# Tuning an antibody against a LysR family regulator

The target is a LysR family transcriptional regulator from Pseudomonadota, possibly just one domain of it. The site is a patch of helices and loops, mixing charged and hydrophobic side chains.

Target: MFELSQLRCFVAVAEELHFGRAAERLHMTQPPLSRQVRLLEHQVGTELLERNSRSVRLTAAGRSFLPDAARALPASIWRRCSSANEAHA

Starting antibody Fv: VH: QVQLQQSGPEVVKPGASVKMSCKASGYDFTDYYMHWVRQKPGQGLDWIGYIDPDDGDTDYDEKFKGKATLTSDTSTSTAYMELSSLRSEDTAVYYCARQPPLLKIKFGMDYWGQGTLVTVSS VL: DIVMTQSPDSLAVSLGERVTMNCKSSQSLLNEDLGIIYLAWYQQKPGQSPKLLIYWASYRQSGVPDRFSGSGSGTDFTLTISSVQAEDVAVYYCQQYSSGSTFGGGTKLEIK

Modelled complex:
């Protein structure tokens, strides 16, 4: 079973495509956020994100896993992290 | 158990306004967006707009701007829609439907109210 | 402004038959960064409110029977019912929710 904190961190990075902005959104620093994502990748058995010095993208595995990760988050945790304004139906 | 209970049918004259309600239960009202959808007799579904009950933010389809006004009351877990300047072509069933939180990851409208029939009759 | 076109307008089939119905969007509904397609299917039985069947083009909502499946890619989408049952008599609507929200005109399913 995946930890909610790991899923929460992954989903935030996937939406922001930036570790720093995801960390700000979650009120964390980058090292613990990055650690949570690496723990999730270890449990899944593959990398979910591609990282280089200036960009973050989902891998094919990351895009495949993202729907499952998002579906597993409780609405209360999701809502607090996301601050979704201007969202479209 | 999630439930959206809408107010009863309305019969009104042209030019009048109507305000209908959608009371939520079985979940935390402020965690979900509330959408409104029109269905004219024998026709399909027509999106009106949504409200975020957490901060009161709204967005409307262009053809309903100035026609529909969405509000909510978090203390009673109730969303409202007011329709103004009603005409016979506004006769329809009006649904509320909730949507899980949105950002770039957007879900479908997972629960719907039973609908409120508004009849505009001279 | 995304136009949604459903076909056919109506279908009549026998119990147990496989049914497909189509939905086409005027623009891609795929978010390429996330790999998510903003397309949903709803079922509206006579006298009832709509019920969510499918979201993200192919993900079945909880409680929806396995005989319902969705597929498609950027602009062309299909809802399939593998073995139609009597309770499947309804109008089926697709919906884009990539930009605002737009419903298709519906496909009415009847039993012969």
């Amino acid at each position: 079973m995946f930890e909610l904190s790991q899923l929460r961190c992954f989903v935030a990075v996937a939406e922001e495509l930036h570790f720093g902005r995801a960390a700000e959104r979650l009120h964390m620093t980058q090292p613990p956020l990055s650690r949570q994502v690496r723990l999730l990748e270890h449990q899944v058995g593959t990398e979910l994100l591609e990282r280089n010095s200036r960009s973050v993208r989902l891998t094919a595995a990351g895009r495949s896993f993202l729907p499952d990760a998002a579906r597993a988050l409780p609405a209360s945790i999701w809502r607090r992290c996301s601050s979704a304004n201007e969202a479209h139906a | 158990q999630v439930q959206l209970q809408q107010s009863g049918p309305e019969v009104v004259k042209p030019g009048a306004s109507v305000k209908m309600s959608c009371k939520a239960s079985g979940y935390d009202f402020t965690d979900y967006y509330m959408h409104w959808v029109r269905q004219k007799p024998g026709q399909g579904l027509d999106w009106i707009g949504y409200i975020d009950p957490d901060d009161g933010d709204t967005d409307y389809d262009e053809k309903f701007k100035g026609k529909a006004t969405l509000t909510s009351d978090t203390s009673t877990s109730t969303a409202y829609m007011e329709l103004s300047s009603l005409r016979s072509e506004d006769t329809a069933v009006y649904y509320c439907a909730r949507q899980p939180p949105l950002l770039k990851i957007k879900f479908g409208m997972d629960y719907w109210g039973q609908g409120t029939l508004v009849t505009v009759s001279s | 402004d995304i136009v949604m076109t459903q076909s056919p307008d109506s279908l009549a089939v026998s119990l147990g038959e496989r049914v497909t119905m189509n939905c086409k969007s005027s623009q891609s509904l795929l978010n390429e960064d996330l790999g998510i397609i903003y397309l949903a299917w709803y079922q509206q039985k006579p006298g009832q409110s709509p019920k969510l069947l499918i979201y993200w083009a192919s993900y079945r909502q909880s409680g929806v029977p396995d005989r319902f499946s969705g597929s498609g890619s950027g602009t062309d989408f299909t809802l399939t019912i593998s073995s139609v049952q009597a309770e499947d008599v309804a109008v089926y609507y697709c919906q884009q929710y990539s930009s605002g929200s737009t419903f298709g005109g519906g496909t009415k399913l009847e039993i012969k």

Every structure and binding effect here is computed, not measured. Antibody residues are marked HC (heavy chain) or LC (light chain) and numbered sequentially along each chain; unmarked residues are the target's.

At the start, HC CDR3 reaches Glu15, Leu66 and Ala70, acidic HC CDR2 residues meet Arg79, and LC aromatics cover Pro67 and Arg71. Each mutant is compared with the parent sequence, the best design so far, which is replaced only when a mutant beats it.

## 1. HC L102G

HC Leu102, in CDR3, only grazes Trp78. Does glycine strengthen or weaken binding?

Prediction: It strengthens binding, and L102G joins the parent sequence. Glycine just brushes Glu15 and Trp78, and the antibody shifts position. Less bulk or a freer backbone may let the loop settle better.

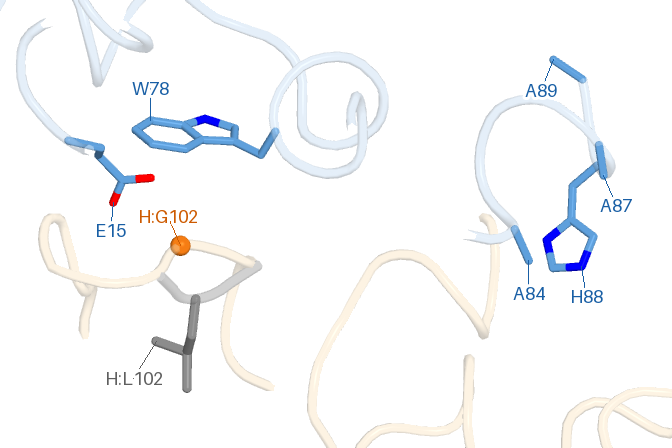
HC L102G near Glu15 and Trp78, with the old side chain gray, the new residue orange and target residues blue. Only one of the repeated predictions is pictured each time, with dashes for its possible hydrogen bonds; the text goes by what most predictions agree on, which may be fewer bonds.

## 2. HC Y32G

HC Tyr32, in CDR1, rests against Ala75. Which way, if any, does glycine move binding?

Prediction: Downward. Glycine makes no lasting contact, although HC Leu103 gains packing against Glu15. The ring probably provides useful cover for Ala75.

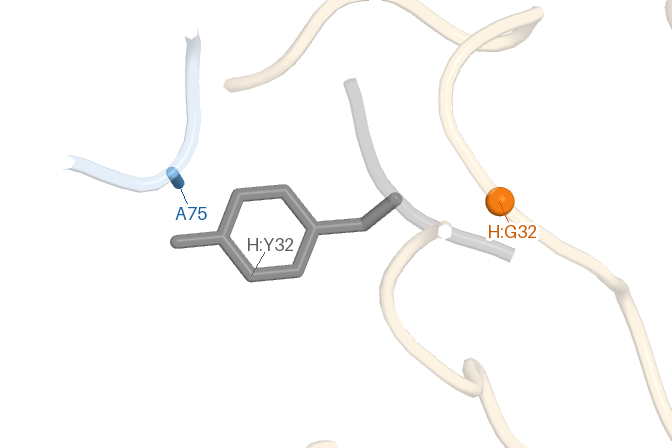
HC Y32G beside Ala75.

## 3. HC P101V and HC L103E

In CDR3, HC Pro101 lies against Ala75, Trp78 and Arg79, while the HC Leu103 backbone hydrogen-bonds to Glu15. Are these changes favourable?

Prediction: No, unfavourable. Valine only skims Trp78, and the salt bridge from HC Asp54 to Arg79 disappears. Glutamate keeps the backbone bond and packs against Glu15, but sits near Glu16. Lost packing and charge repulsion could both contribute.

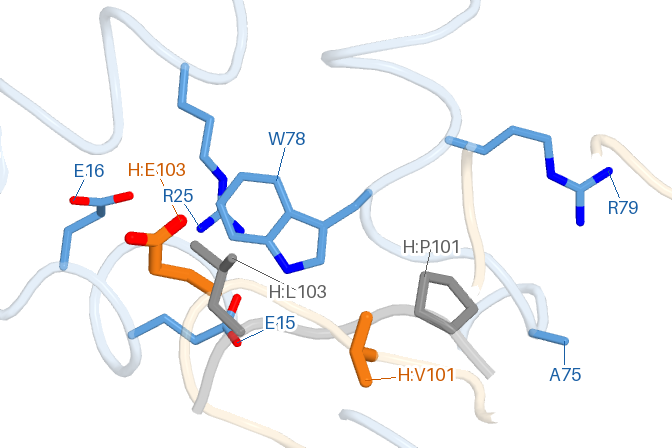
HC P101V and L103E with Glu15, Glu16, Trp78 and Arg79.

## 4. HC P101I and LC Y55F

HC Pro101 touches Ala75, Trp78 and Arg79; framework residue LC Tyr55 hydrogen-bonds to Arg71. Tighter or looser binding after these changes?

Prediction: Looser. Isoleucine retains only Arg79, and phenylalanine, lacking the hydroxyl, leans on Arg71 without the hydrogen bond. Either loss might matter.

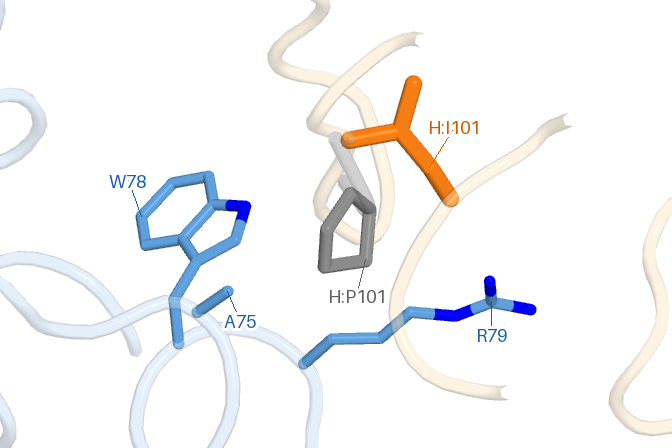
HC P101I with Ala75, Trp78 and Arg79.

## 5. HC P100K and HC L103W

HC Pro100, in CDR3, has no stable target contact, and HC Leu103 bonds to Glu15 through its backbone. Does this pair strengthen or weaken binding?

Prediction: It strengthens binding, and both changes are kept. In a shifted pose, lysine hydrogen-bonds to the Arg71 and Leu73 backbones and touches Pro74 and Ala75. Tryptophan nestles among Val11, Ala12, Glu15, Arg25, Leu26, Trp78 and Cys81. An amine suits exposed carbonyls and a broad ring can fill space between helices, so either may help.

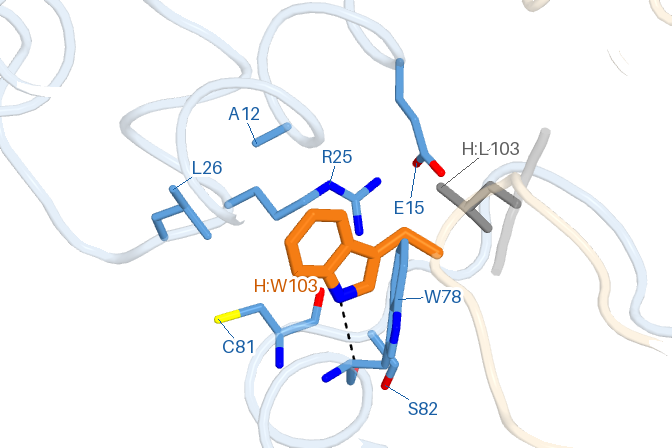
HC L103W among Ala12, Glu15, Arg25, Leu26, Trp78 and Cys81.

## 6. HC P101A and HC K104L

HC Pro101 still meets Ala75, Trp78 and Arg79. Nearby, HC Lys104 contacts Glu15 and forms a salt bridge with Glu16. Where do these changes take binding?

Prediction: Downward. Alanine and leucine offer only backbone hydrogen bonds, to Arg79 and Glu15 respectively. The cost plausibly reflects reduced packing, the loss of a positive charge beside an acidic patch, or both.

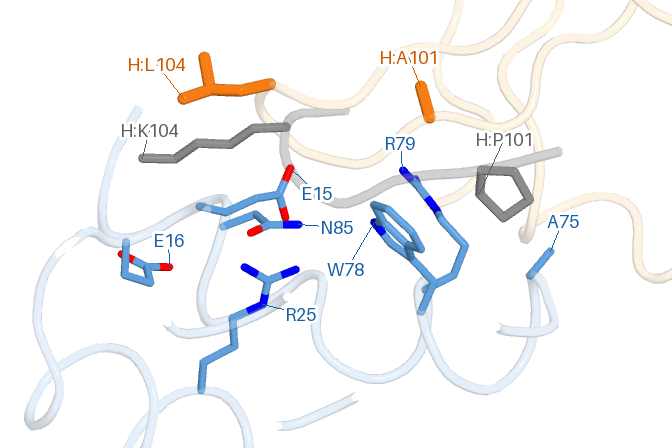
HC P101A and K104L with Glu15, Glu16, Trp78 and Arg79.

## 7. HC Y33S

HC Tyr33, in CDR1, hydrogen-bonds to Arg79 and His88. Would serine be a favourable replacement?

Prediction: Neutral, so tyrosine stays. Serine loses these contacts, while HC CDR3 gives up some of its own and gains others with Trp78 and Ala87. That rearrangement may compensate.

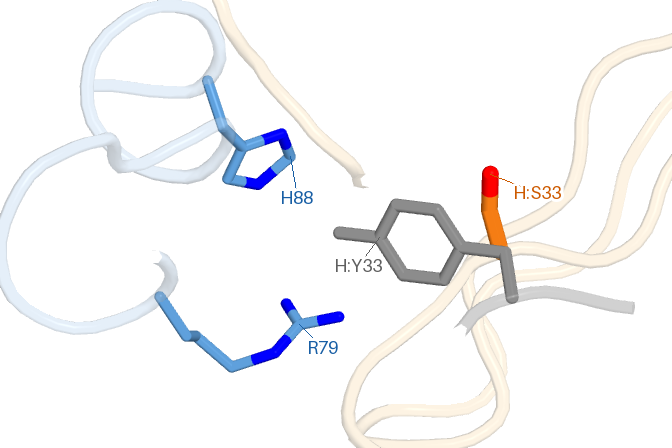
HC Y33S with Arg79 and His88.

## 8. HC P101A and LC D33W

HC Pro101 sits against Ala75, Trp78 and Arg79; LC Asp33, in CDR1, hardly reaches Leu58. Is this mutant tighter or looser?

Prediction: Looser. Tryptophan finds Leu17, but alanine only brushes Trp78 and Arg79, and HC Lys100 loses its bond to Arg71. The losses may outweigh the new hydrophobic contact.

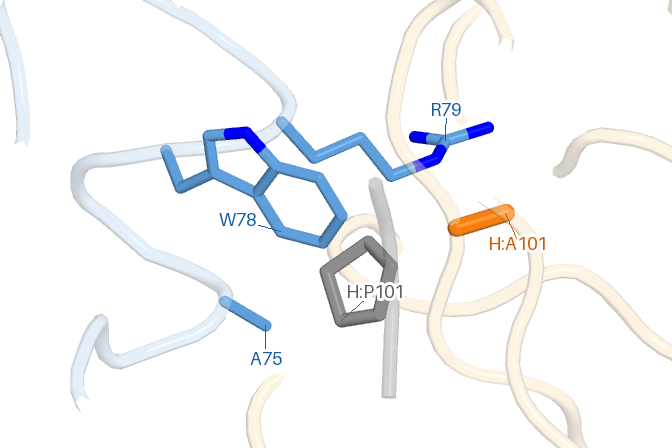
HC P101A with Ala75, Trp78 and Arg79.

## 9. HC D54S

HC Asp54, in CDR2, now makes only glancing contact with Arg79. Does serine strengthen or weaken binding?

Prediction: Neither, and aspartate stays. Serine hydrogen-bonds to Arg79, perhaps a fair exchange for a loose charge attraction.

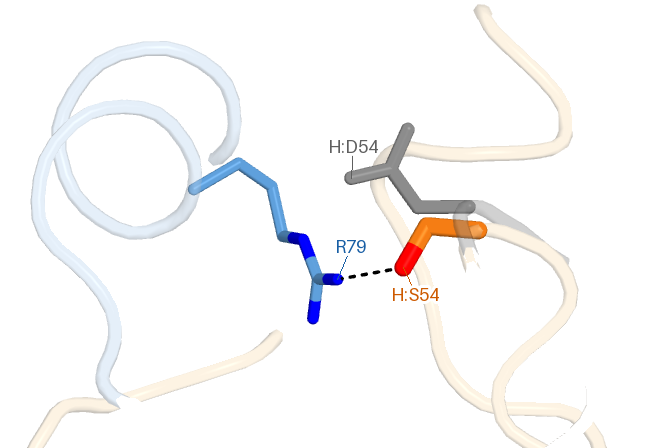
HC D54S beside Arg79.

## 10. HC Y50F and HC D52T

In CDR2, HC Tyr50 touches Ala89 and HC Asp52 forms a salt bridge with Arg79. In what direction does this pair move binding?

Prediction: It stays about level, leaving the parent sequence as it is. Neither new residue holds a target contact. The pose shifts, however, and fresh packing against Ala14, Ala70 and Ser76 may offset the losses.

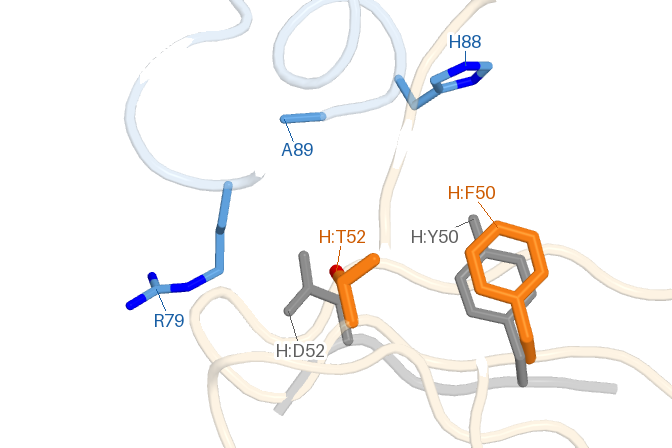
HC Y50F and D52T with Arg79, His88 and Ala89.

## 11. HC D52Q and HC K106F

HC Asp52 pairs with Arg79, and HC Lys106, in CDR3, hydrogen-bonds to the Ala87 backbone. Do these changes favour binding?

Prediction: No. Both contacts vanish, and HC Trp103 leaves Val11 and Ala12. Since mutant 10 tolerates losing the same salt bridge, K106F is a suspect, though glutamine need not behave like threonine.

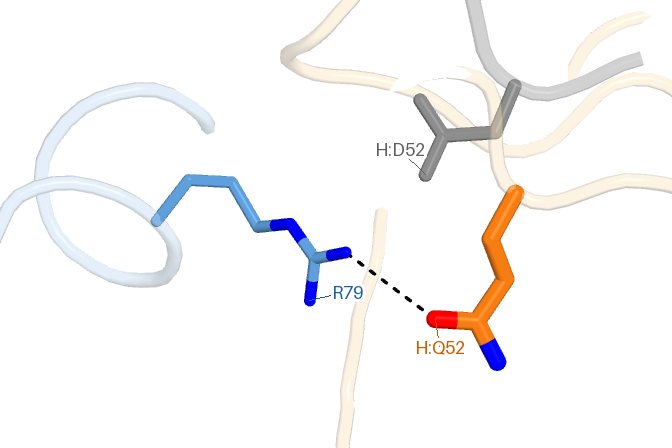
HC D52Q beside Arg79.

## 12. HC D31E and LC Y59P

HC Asp31, in CDR1, touches Arg79, while LC Tyr59, in CDR2, covers Pro67 and Arg71. Tighter or looser?

Prediction: Far looser. The mutant cannot be placed reliably on the target, so contacts offer no explanation. Proline removes an aromatic ring and could distort the loop, but its effect is not isolated.

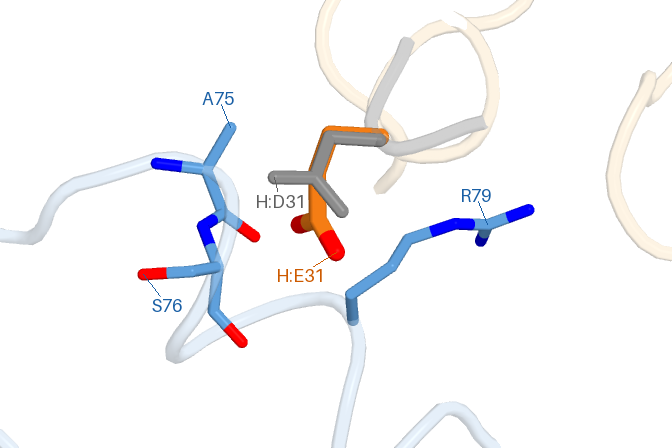
HC D31E laid onto the earlier design's pose, near Ala75, Ser76 and Arg79.

## 13. HC Q99E and HC P101V

HC Gln99, in CDR3, has no persistent target contact; HC Pro101 meets Ala75, Trp78 and Arg79. Is binding strengthened or weakened?

Prediction: Neither, and the changes are not kept. Glutamate also stays off the target, and valine packs only against Arg79. New contacts from HC Tyr33 to Arg79 and HC Trp103 to Glu15 may balance the losses.

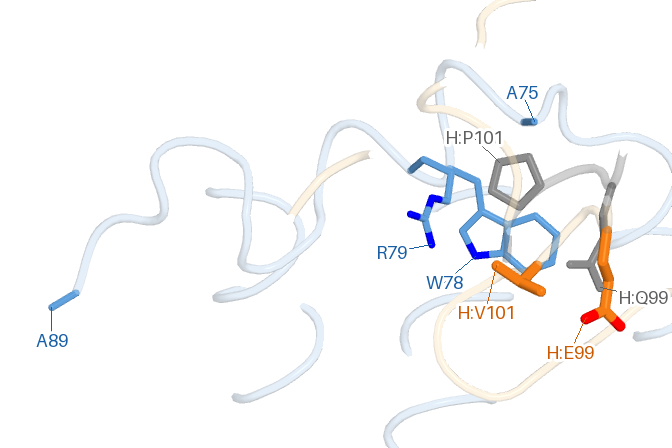
HC Q99E and P101V with Ala75, Trp78, Arg79 and Ala89.

## 14. HC Y33H and LC L34G

HC Tyr33 bonds to Arg79 and His88, and LC Leu34, in CDR1, rests on Glu15 and Leu66. Which way does binding go?

Prediction: Sharply downward. Histidine holds no contact, glycine merely grazes Arg63, and HC Pro101 loses its packing. Serine is tolerated at HC position 33, which points toward the missing leucine, although histidine could do its own harm.

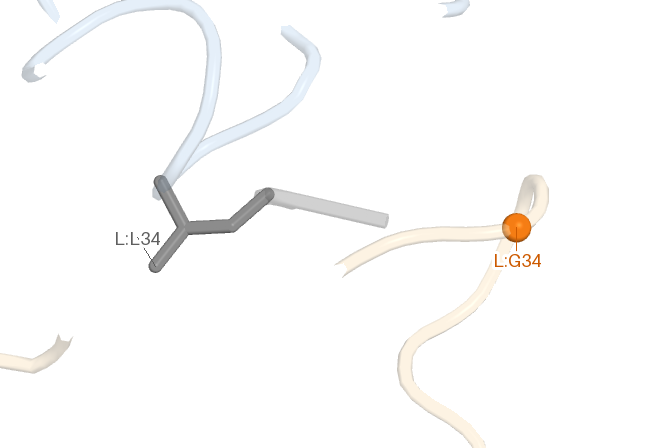
LC L34G, with the old binder laid onto the new pose and no target residue close enough to draw.

## 15. HC P101V and HC M109L

HC Pro101 contacts Ala75, Trp78 and Arg79, whereas HC Met109, late in CDR3, has no lasting target contact. Is this pair favourable?

Prediction: Yes, and both changes enter the parent sequence. Valine packs against Arg79, leucine stays off the target, and HC Asp31 gains a salt bridge with Arg80. Because P101V also appears in a neutral mutant and a poorer one, leucine may help by reshaping the loop's base, but it is never tested alone.

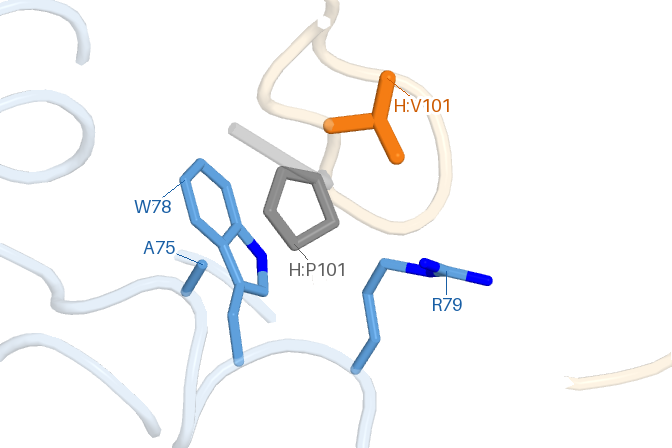
HC P101V with Ala75, Trp78 and Arg79.

## 16. HC G102E

HC Gly102 lightly brushes Glu15, Trp78 and Arg79. Tighter or looser with glutamate?

Prediction: Far looser. Glutamate forms a salt bridge with Arg25 and touches Trp78, but lies near the like-charged Glu15, and HC Val101 loses Arg79. Glycine outperforms both leucine and glutamate here, suggesting a need for space or flexibility, with repulsion an added penalty.

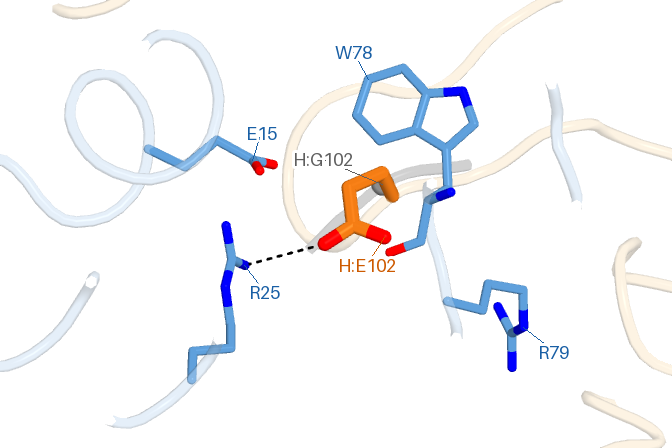
HC G102E with Glu15, Arg25, Trp78 and Arg79.

## What this target wants

The best design is mutant 15, carrying HC P100K, P101V, L102G, L103W and M109L. It is predicted to bind far better than the starting antibody, with a confidently modelled interface.

Final design: VH: QVQLQQSGPEVVKPGASVKMSCKASGYDFTDYYMHWVRQKPGQGLDWIGYIDPDDGDTDYDEKFKGKATLTSDTSTSTAYMELSSLRSEDTAVYYCARQKVGWKIKFGLDYWGQGTLVTVSS VL: DIVMTQSPDSLAVSLGERVTMNCKSSQSLLNEDLGIIYLAWYQQKPGQSPKLLIYWASYRQSGVPDRFSGSGSGTDFTLTISSVQAEDVAVYYCQQYSSGSTFGGGTKLEIK

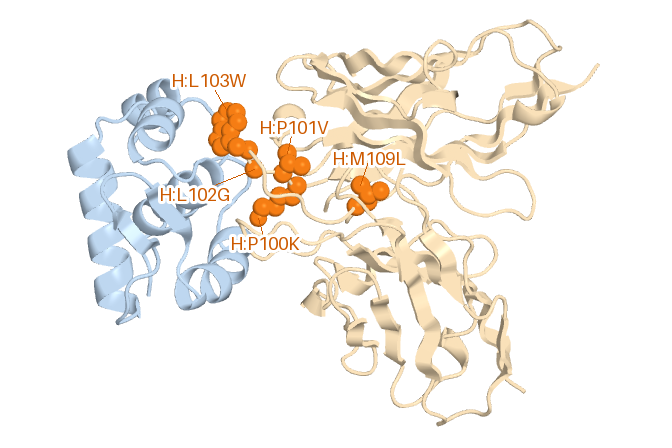
The final complex, target pale blue and antibody pale orange, with changed side chains as orange spheres.

The predictions favour an interface centred on HC CDR3. Glycine at HC 102 is the only gain traced to a single change. HC Lys100, reaching the Leu73 backbone, and bulky HC Trp103, against Glu15, Arg25 and Arg79, are favoured as a pair, as are hydrophobic HC Val101 and HC Leu109. The backbone of HC 103 to 105 holds Glu15.

Around that core, the models favour keeping aromatic HC Tyr32 on Ala75, hydrophobic LC Leu34 on Leu66, and the LC aromatics at 55, 56 and 59 around Pro67 and Arg71. Acidic HC residues complement Arg79 and Arg80, though HC 52 and 54 can accept small polar replacements.

The predictions argue against glutamate near Glu15 and Glu16, and against stripping away HC Tyr32. With less certainty, since the changes come in pairs, they also discourage alanine or isoleucine at HC 101, hydrophobic replacements for the lysines at HC 104 and 106, glycine at LC 34 and proline at LC 59.